Q: The target is a bacterial DUF1108 family protein, with this sequence: MYYKTDDVCQKIINVDGFDFRLRVKKRAYSVEIVVLDHEGNSIDGILVSDENDLYTALDILKQSIYEWIGY

The starting binder is an antibody Fv: VH: QVQLVQSGAEVKKPGASVKVSCKASGYTSTVRFLHWVRQAPGQRLEWMGDILLSSGGTGYNQKFKGRVTITRDTSASTAYMELSSLRSEDTAVYYCARAKNFYLDSWGQGTLVTVSS VL: DIVMTQSPLSLPVTPGEPASISCRSRQSLLRSDGDTLLAWYLQKPGQSPQLLIYKVSNRFSGVPDRFSGSGSGTDFTLKISRVEAEDVGVYYCFQHLDDPPTFGGGTKLEIK

Computed backbone of the complex, before any changes:
């Protein structure tokens, strides 16, 4: 069994009255950002190789959350 | 309903560079990342790198170590992949693909690049 | 890089019969949130790859229900319950758990 070790930061965000979890994980060559619902299921994720793109990635993920909510 | 259309086939000599374009059409607001993947004859698909179109931020497979450059023109919903110092083993079909949630769900038609002396 | 190994390399099948394709990764593809980042692609003759299955078992939009995926950890299987002529091509497994993302070597499905 392979055990994962992560440099992981998590943050609760609120979108349209609903709480979601952002999980940010640094990979060897990139930064992974995943949006999770309240049950821990992933809704969407994005991989950026330049840490300066984190705010842009968050805006994109918020758009995905809006689409997920409206369904 | 995103379509990715790539530039045409190219023939190059060793040591030259090639620049392949990939233009998104249709519902282009859903095209956030474009990835480049190549397939040499008889070989598996190999990821080369990607670009976030809104910022121009890029990531690269270290295998290509400074030979690949990915750029974009946001006004044209277009990404470019340039591979320099070409070798015969770079002969391959080069694909662009849209990424969503860690998978490539729409692919361009491919661009054959032939490197021969 | 995470090495992805497929078997068989070539799979001749009679139309209407089932097919099963195996993929093994050298490392677990399980992410800490419980997602397993394993996908399957089909490349039909003369065409670009197309996504069939993501996250082990989820069929992509428009993919017929005769395609199913299963597995966990390091061992994965793509099954076609009844092979049709349009299913010929090369099947690739793919991981995006770690950088760089990598593909399997491919399994060529043929009608015999």

Where do they meet?

A: The Fv lies across target strands carrying V34, I46 and L47, reaching a helix around I60 and a loop from R27 to S30. Charged target residues, including R23, E32, D44 and D53, surround the hydrophobic patch. All structures and changes in binding here are computed from modelled interfaces, not measured.

Binder residues are marked VH or VL, and unmarked residues belong to the target. Numbering is sequential along each chain, with no antibody scheme.

Q: Trial 1 makes three swaps in the starting design: VH G59N, VH F102L and VL D33T. What happens?

A: Predicted affinity decreases, so the start remains the running best. VH F102 in CDR-H3 rests against target E32, V34, G45 and L47, while VL D33 forms a salt bridge with R23 and VH G59 only grazes S49. Losing the ring or the charge could be costly, but the variant has no reliable pose and the swaps cannot be separated.

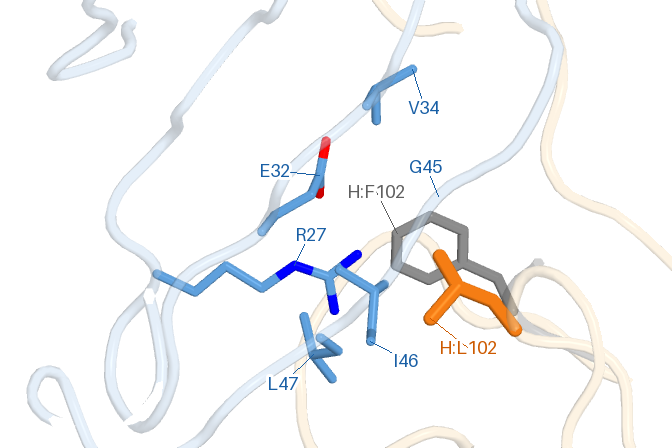
VH F102L, with the variant laid onto the earlier pose, shows the old side chain in gray, the new in orange and target residues including E32, V34 and L47 in blue. Dashes in these pictures mark polar contacts in a single prediction; the text counts only contacts that most of the models share.

Q: What about trial 2, VL L37V in CDR-L1?

A: It lowers predicted affinity and is dropped. The leucine makes only glancing contact with target R27, and the model cannot place the valine variant with confidence, so the contacts leave this loss unexplained.

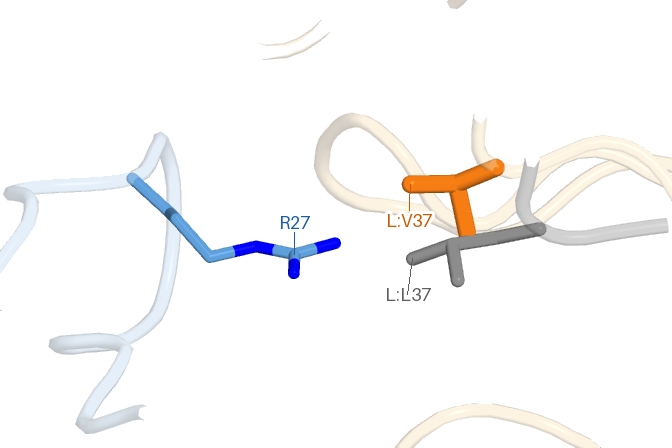
VL L37V is shown beside target R27.

Q: Trial 3 is VL D98Y, in CDR-L3. How does it fare?

A: Predicted affinity decreases again. The aspartate lies at the fringe of target R27. A bulky, neutral ring may suit that positively charged neighborhood less well, though no dependable pose supports the idea.

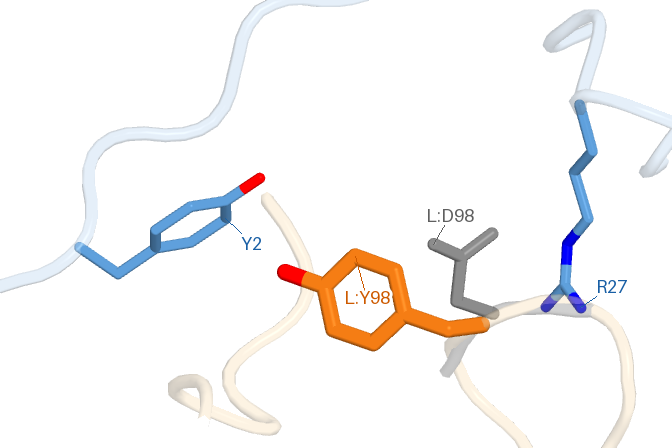
VL D98Y is laid onto the earlier pose, with target Y2 and R27.

Q: Trial 4 pairs VH L52F with VL L30V. What is the result?

A: Predicted affinity increases greatly, and both swaps enter the running best. In CDR-H2, VH L52 leans on target D53, whereas the phenylalanine also covers V48 and S49. VH V31 gains contact with the helix at T56 and I60, although some contacts are lost, including the salt bridge from VH R32 to D44. VL position 30 makes no lasting target contact either way. The broader aromatic surface is therefore the likelier cause, but neither swap is tested alone.

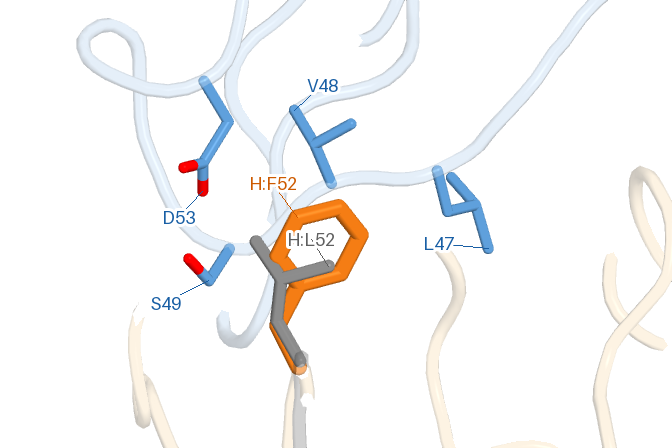
VH L52F appears with target L47, V48, S49 and D53, the old binder laid onto the new pose.

Q: And trial 5, VL L97V with VL D99G?

A: Predicted affinity falls steeply, and neither is kept. In the running best, the backbone of VL L97 hydrogen-bonds to target R27. VL D99 forms a salt bridge with R27 and hydrogen bonds to the S30 side chain and the backbone of Y29 and S30. Glycine has no side chain to do this, which plausibly loosens the hold of CDR-L3, though the variant's pose is uncertain.

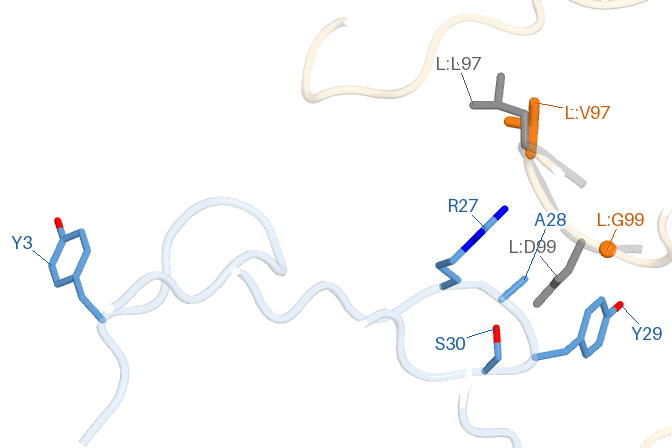
VL D99G and VL L97V are shown with target R27, A28, Y29 and S30.

Q: Trial 6 combines VH V31I and VL D33E. What follows?

A: A large decrease in predicted affinity, so the running best stands. VH V31 sits against target T56 and I60, and VL D33 pairs with R23 while touching L36 and S42. Each swap keeps the chemistry but adds a carbon, so one or both sites may be sensitive to size. There is no trustworthy pose to show which.

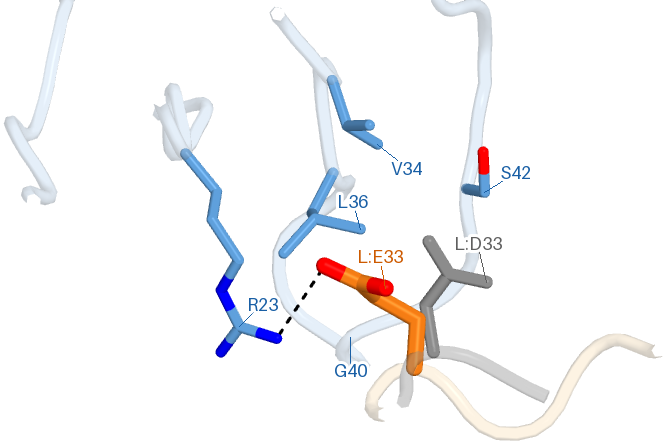
VL D33E is shown among target R23, V34, L36 and S42.

Q: What does VH F33N, in CDR-H1, do in trial 7?

A: It increases predicted affinity and joins the running best. The phenylalanine lies against target S30, L47, V48 and S49, while the asparagine hydrogen-bonds to the backbone of L47. Next door, VH R32 regains its salt bridge with D44 and bonds to the G45 backbone. VH F52 trades S49 for I46, and the links from VH V31 to T56 and VH S55 to S49 go. The strand's backbone seems to reward a polar partner here, despite its hydrophobic side chains.

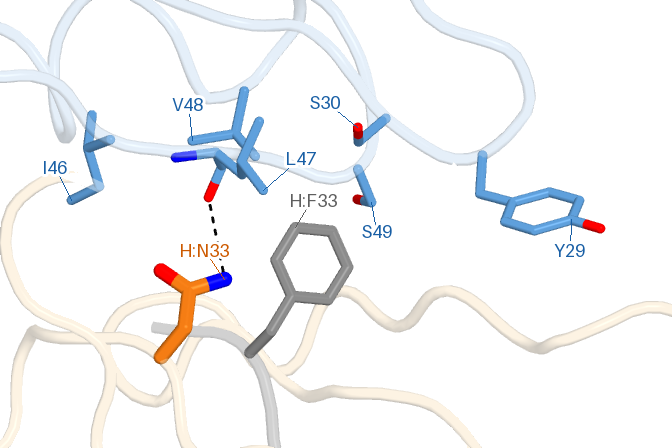
VH F33N is shown with target S30, I46, L47, V48 and S49.

Q: Trial 8 is VH T58A, in CDR-H2. What does the model say?

A: Predicted affinity is essentially unchanged, and the swap is not adopted. Threonine and alanine both merely skim target S49, suggesting that the hydroxyl contributes little.

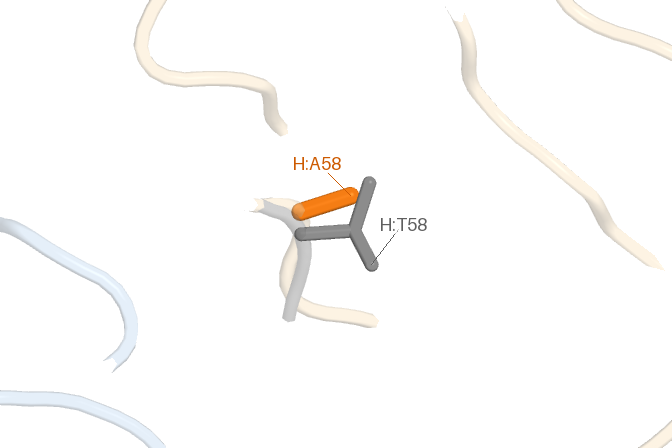
VH T58A is shown with no target residue close enough to draw.

Q: Trial 9 takes VL D99G by itself. How does that compare?

A: Predicted affinity decreases sharply, so the aspartate stays. Glycine gives up the salt bridge to target R27 and the hydrogen bonds to Y29 and S30, and a new bond from VL K55 to S42 does not compensate. The carboxylate appears to anchor this loop by matching the arginine's charge while accepting hydrogen bonds. This could also account for trial 5, without clearing VL L97V.

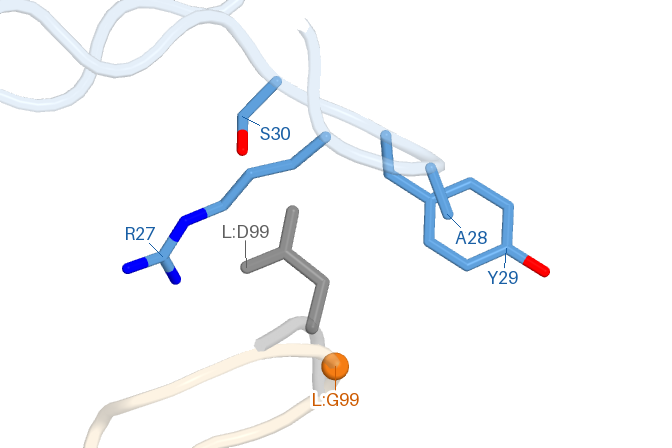
VL D99G is shown against target R27, A28, Y29 and S30.

Q: Trial 10 brings together VH T58A, VH A99D and VL P101V. What comes of it?

A: Predicted affinity rises, and all three are carried forward. VH A58 still only skims target S49, VH position 99 has no persistent target contact before or after, and VL V101 just reaches R27. Elsewhere, VL H96 gains a hydrogen bond to R27, and VL D98 bonds to the A28 backbone. The benefit may be indirect, through the seating of the binder's loops. VH T58A is neutral alone, which points toward the other swaps or the combination.

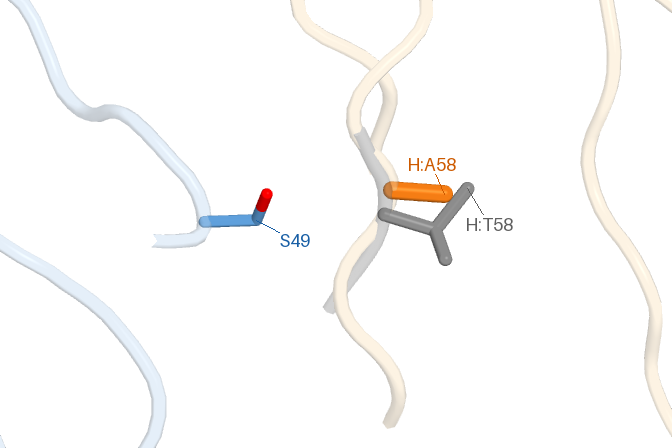
VH T58A is shown near target S49.

Q: How about trial 11, VH N101D in CDR-H3?

A: Predicted affinity holds about level, and the asparagine is retained. Both residues touch target D44 and hydrogen-bond to the G45 backbone. The aspartate puts a negative charge beside D44, and VL D98 loses its bond to A28, yet neither brings a clear net penalty. Keeping the bond to G45 may matter more.

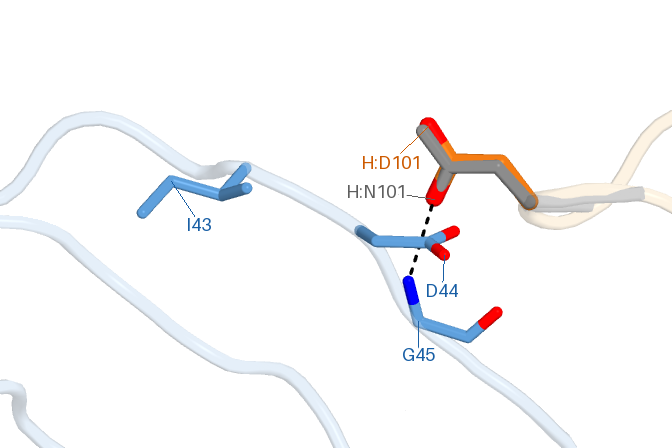
VH N101D is shown alongside target I43, D44 and G45.

Q: Trial 12 has VH V31E, VH G59Q and VL D35T. Where does it land?

A: There is no real change in predicted affinity, and none is kept. VH E31 largely withdraws from target I60, VL T35 lacks the aspartate's hydrogen bond to S42, and VH Q59 lightly brushes Y29, S30, L47 and S49. The salt bridge from VL D33 to R23 also disappears. Either these lost contacts are dispensable or the swaps offset one another.

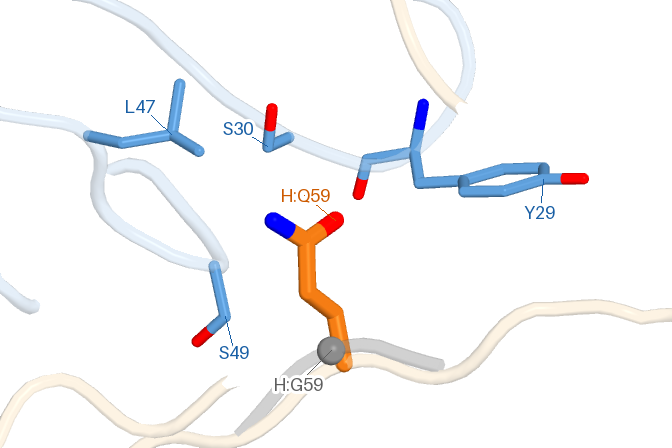
VH G59Q is shown with target Y29, S30, L47 and S49.

Q: What is the outcome of trial 13, VH N33L?

A: Predicted affinity drops a long way, so the running best keeps asparagine. Leucine is similar in size and still touches target L47, but its side chain cannot hydrogen-bond to the backbone. The bond from VL D98 to A28 is lost too. Since asparagine outperforms both phenylalanine and leucine, its amide probably matters more than its size.

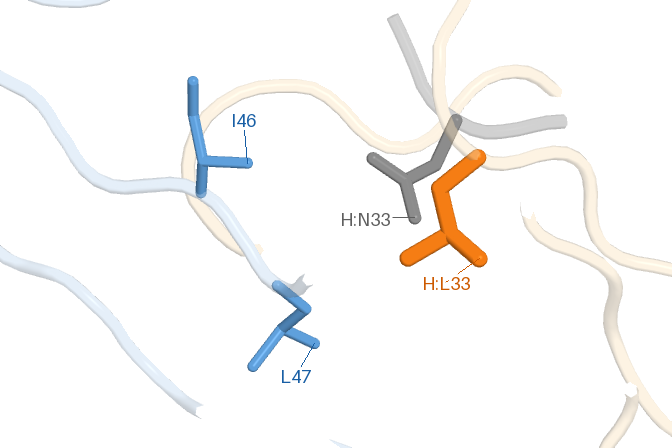
VH N33L is shown next to target I46 and L47.

Q: And VH G57H, in CDR-H2, for trial 14?

A: Predicted affinity stays about the same, and glycine remains. Where glycine hardly reaches target S49 and D53, histidine lies against D50 and D53 and hydrogen-bonds to D53. The VH A58 backbone also bonds to S49, while VL H96 loses contact with L47. The new polar contacts may only repay the cost of displacing water.

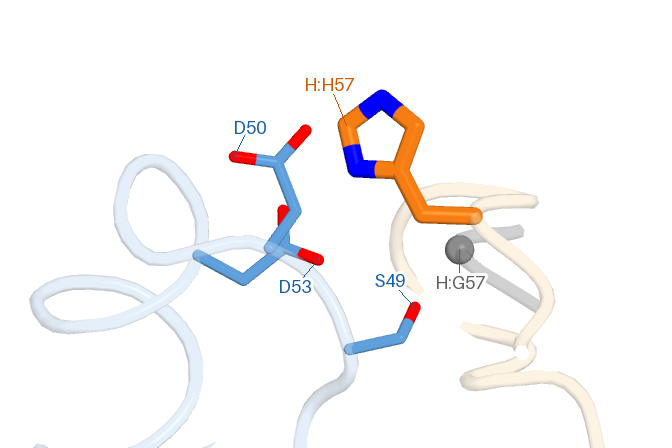
VH G57H is shown with target S49, D50 and D53.

Q: Trial 15 makes VH D50N, VL R31S and VL P100K. What is predicted?

A: A decrease in predicted affinity, so all three are set aside. VH N50 loses a faint contact with target L47, VL S31 gives up the arginine's contacts with R23 and V34, and VL K100 loses the proline's contact with Y29. The pose shifts, taking VH F52 off T56 and A57 and bringing VL D33 near the like-charged E32. Removing the positive charge beside R23 might help, but the lost packing seems to outweigh any relief. No single swap can be blamed.

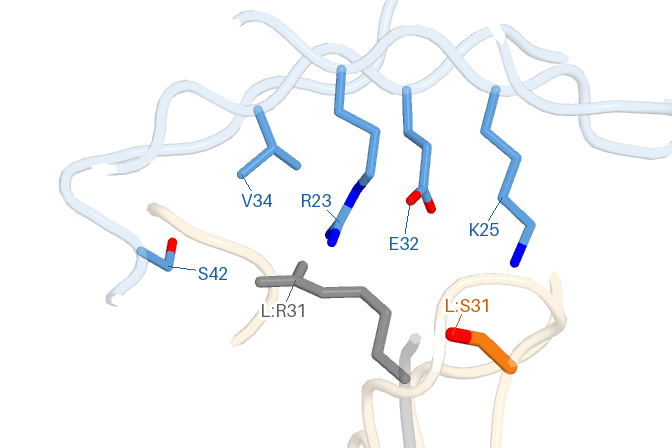
VL R31S is shown among target R23, K25, E32 and V34.

Q: Trial 16 is VH G57S. How does it do?

A: It leaves predicted affinity roughly where it is and is not taken up. Serine hydrogen-bonds to target D53, and the backbones of VH S57 and VH G59 bond to S49, while VL D98 loses its bond to A28. As with histidine, extra bonds here bring no net gain.

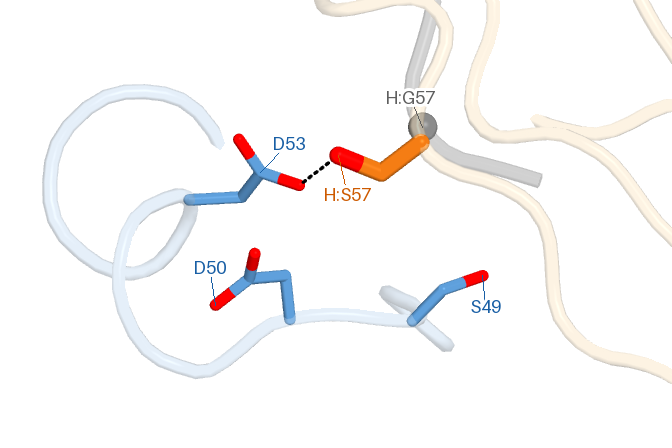
VH G57S is shown beside target S49, D50 and D53.

Q: Which design is best overall?

A: The one from trial 10, with a confidently modelled interface and predicted affinity far above the start. It carries VH F33N, VH L52F, VH T58A, VH A99D, VL L30V and VL P101V.

Its sequence is: VH: QVQLVQSGAEVKKPGASVKVSCKASGYTSTVRNLHWVRQAPGQRLEWMGDIFLSSGGAGYNQKFKGRVTITRDTSASTAYMELSSLRSEDTAVYYCARDKNFYLDSWGQGTLVTVSS VL: DIVMTQSPLSLPVTPGEPASISCRSRQSLVRSDGDTLLAWYLQKPGQSPQLLIYKVSNRFSGVPDRFSGSGSGTDFTLKISRVEAEDVGVYYCFQHLDDPVTFGGGTKLEIK

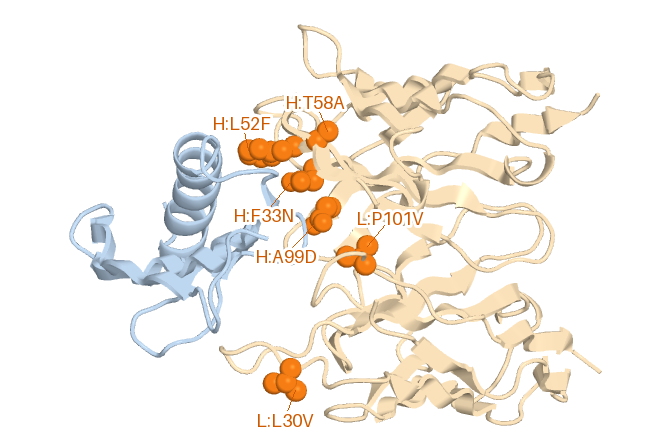
The final complex shows the target in pale blue, the binder in pale orange and the side chains that differ from the start as orange spheres.

Q: What does this target want from a binder?

A: The predictions most clearly favor short polar side chains that reach the target's backbone: asparagine at VH 33 for L47, and aspartate at VL 99 for Y29 and S30, where it also pairs with R27. They appear to favor aromatic rings at VH 52, spanning strand and helix, and at VH 102, over V34 and L47, though that evidence comes from combined swaps. VH R32 and VH N101 support these at D44 and G45, while CDR-L1 meets R23.

The predictions argue against glycine at VL 99, a hydrophobic residue at VH 33, valine at VL 37 and tyrosine at VL 98. They also disfavor enlarging VH V31 and VL D33 together, and they give no clear reward for adding hydrogen bonds from VH 57 to D53.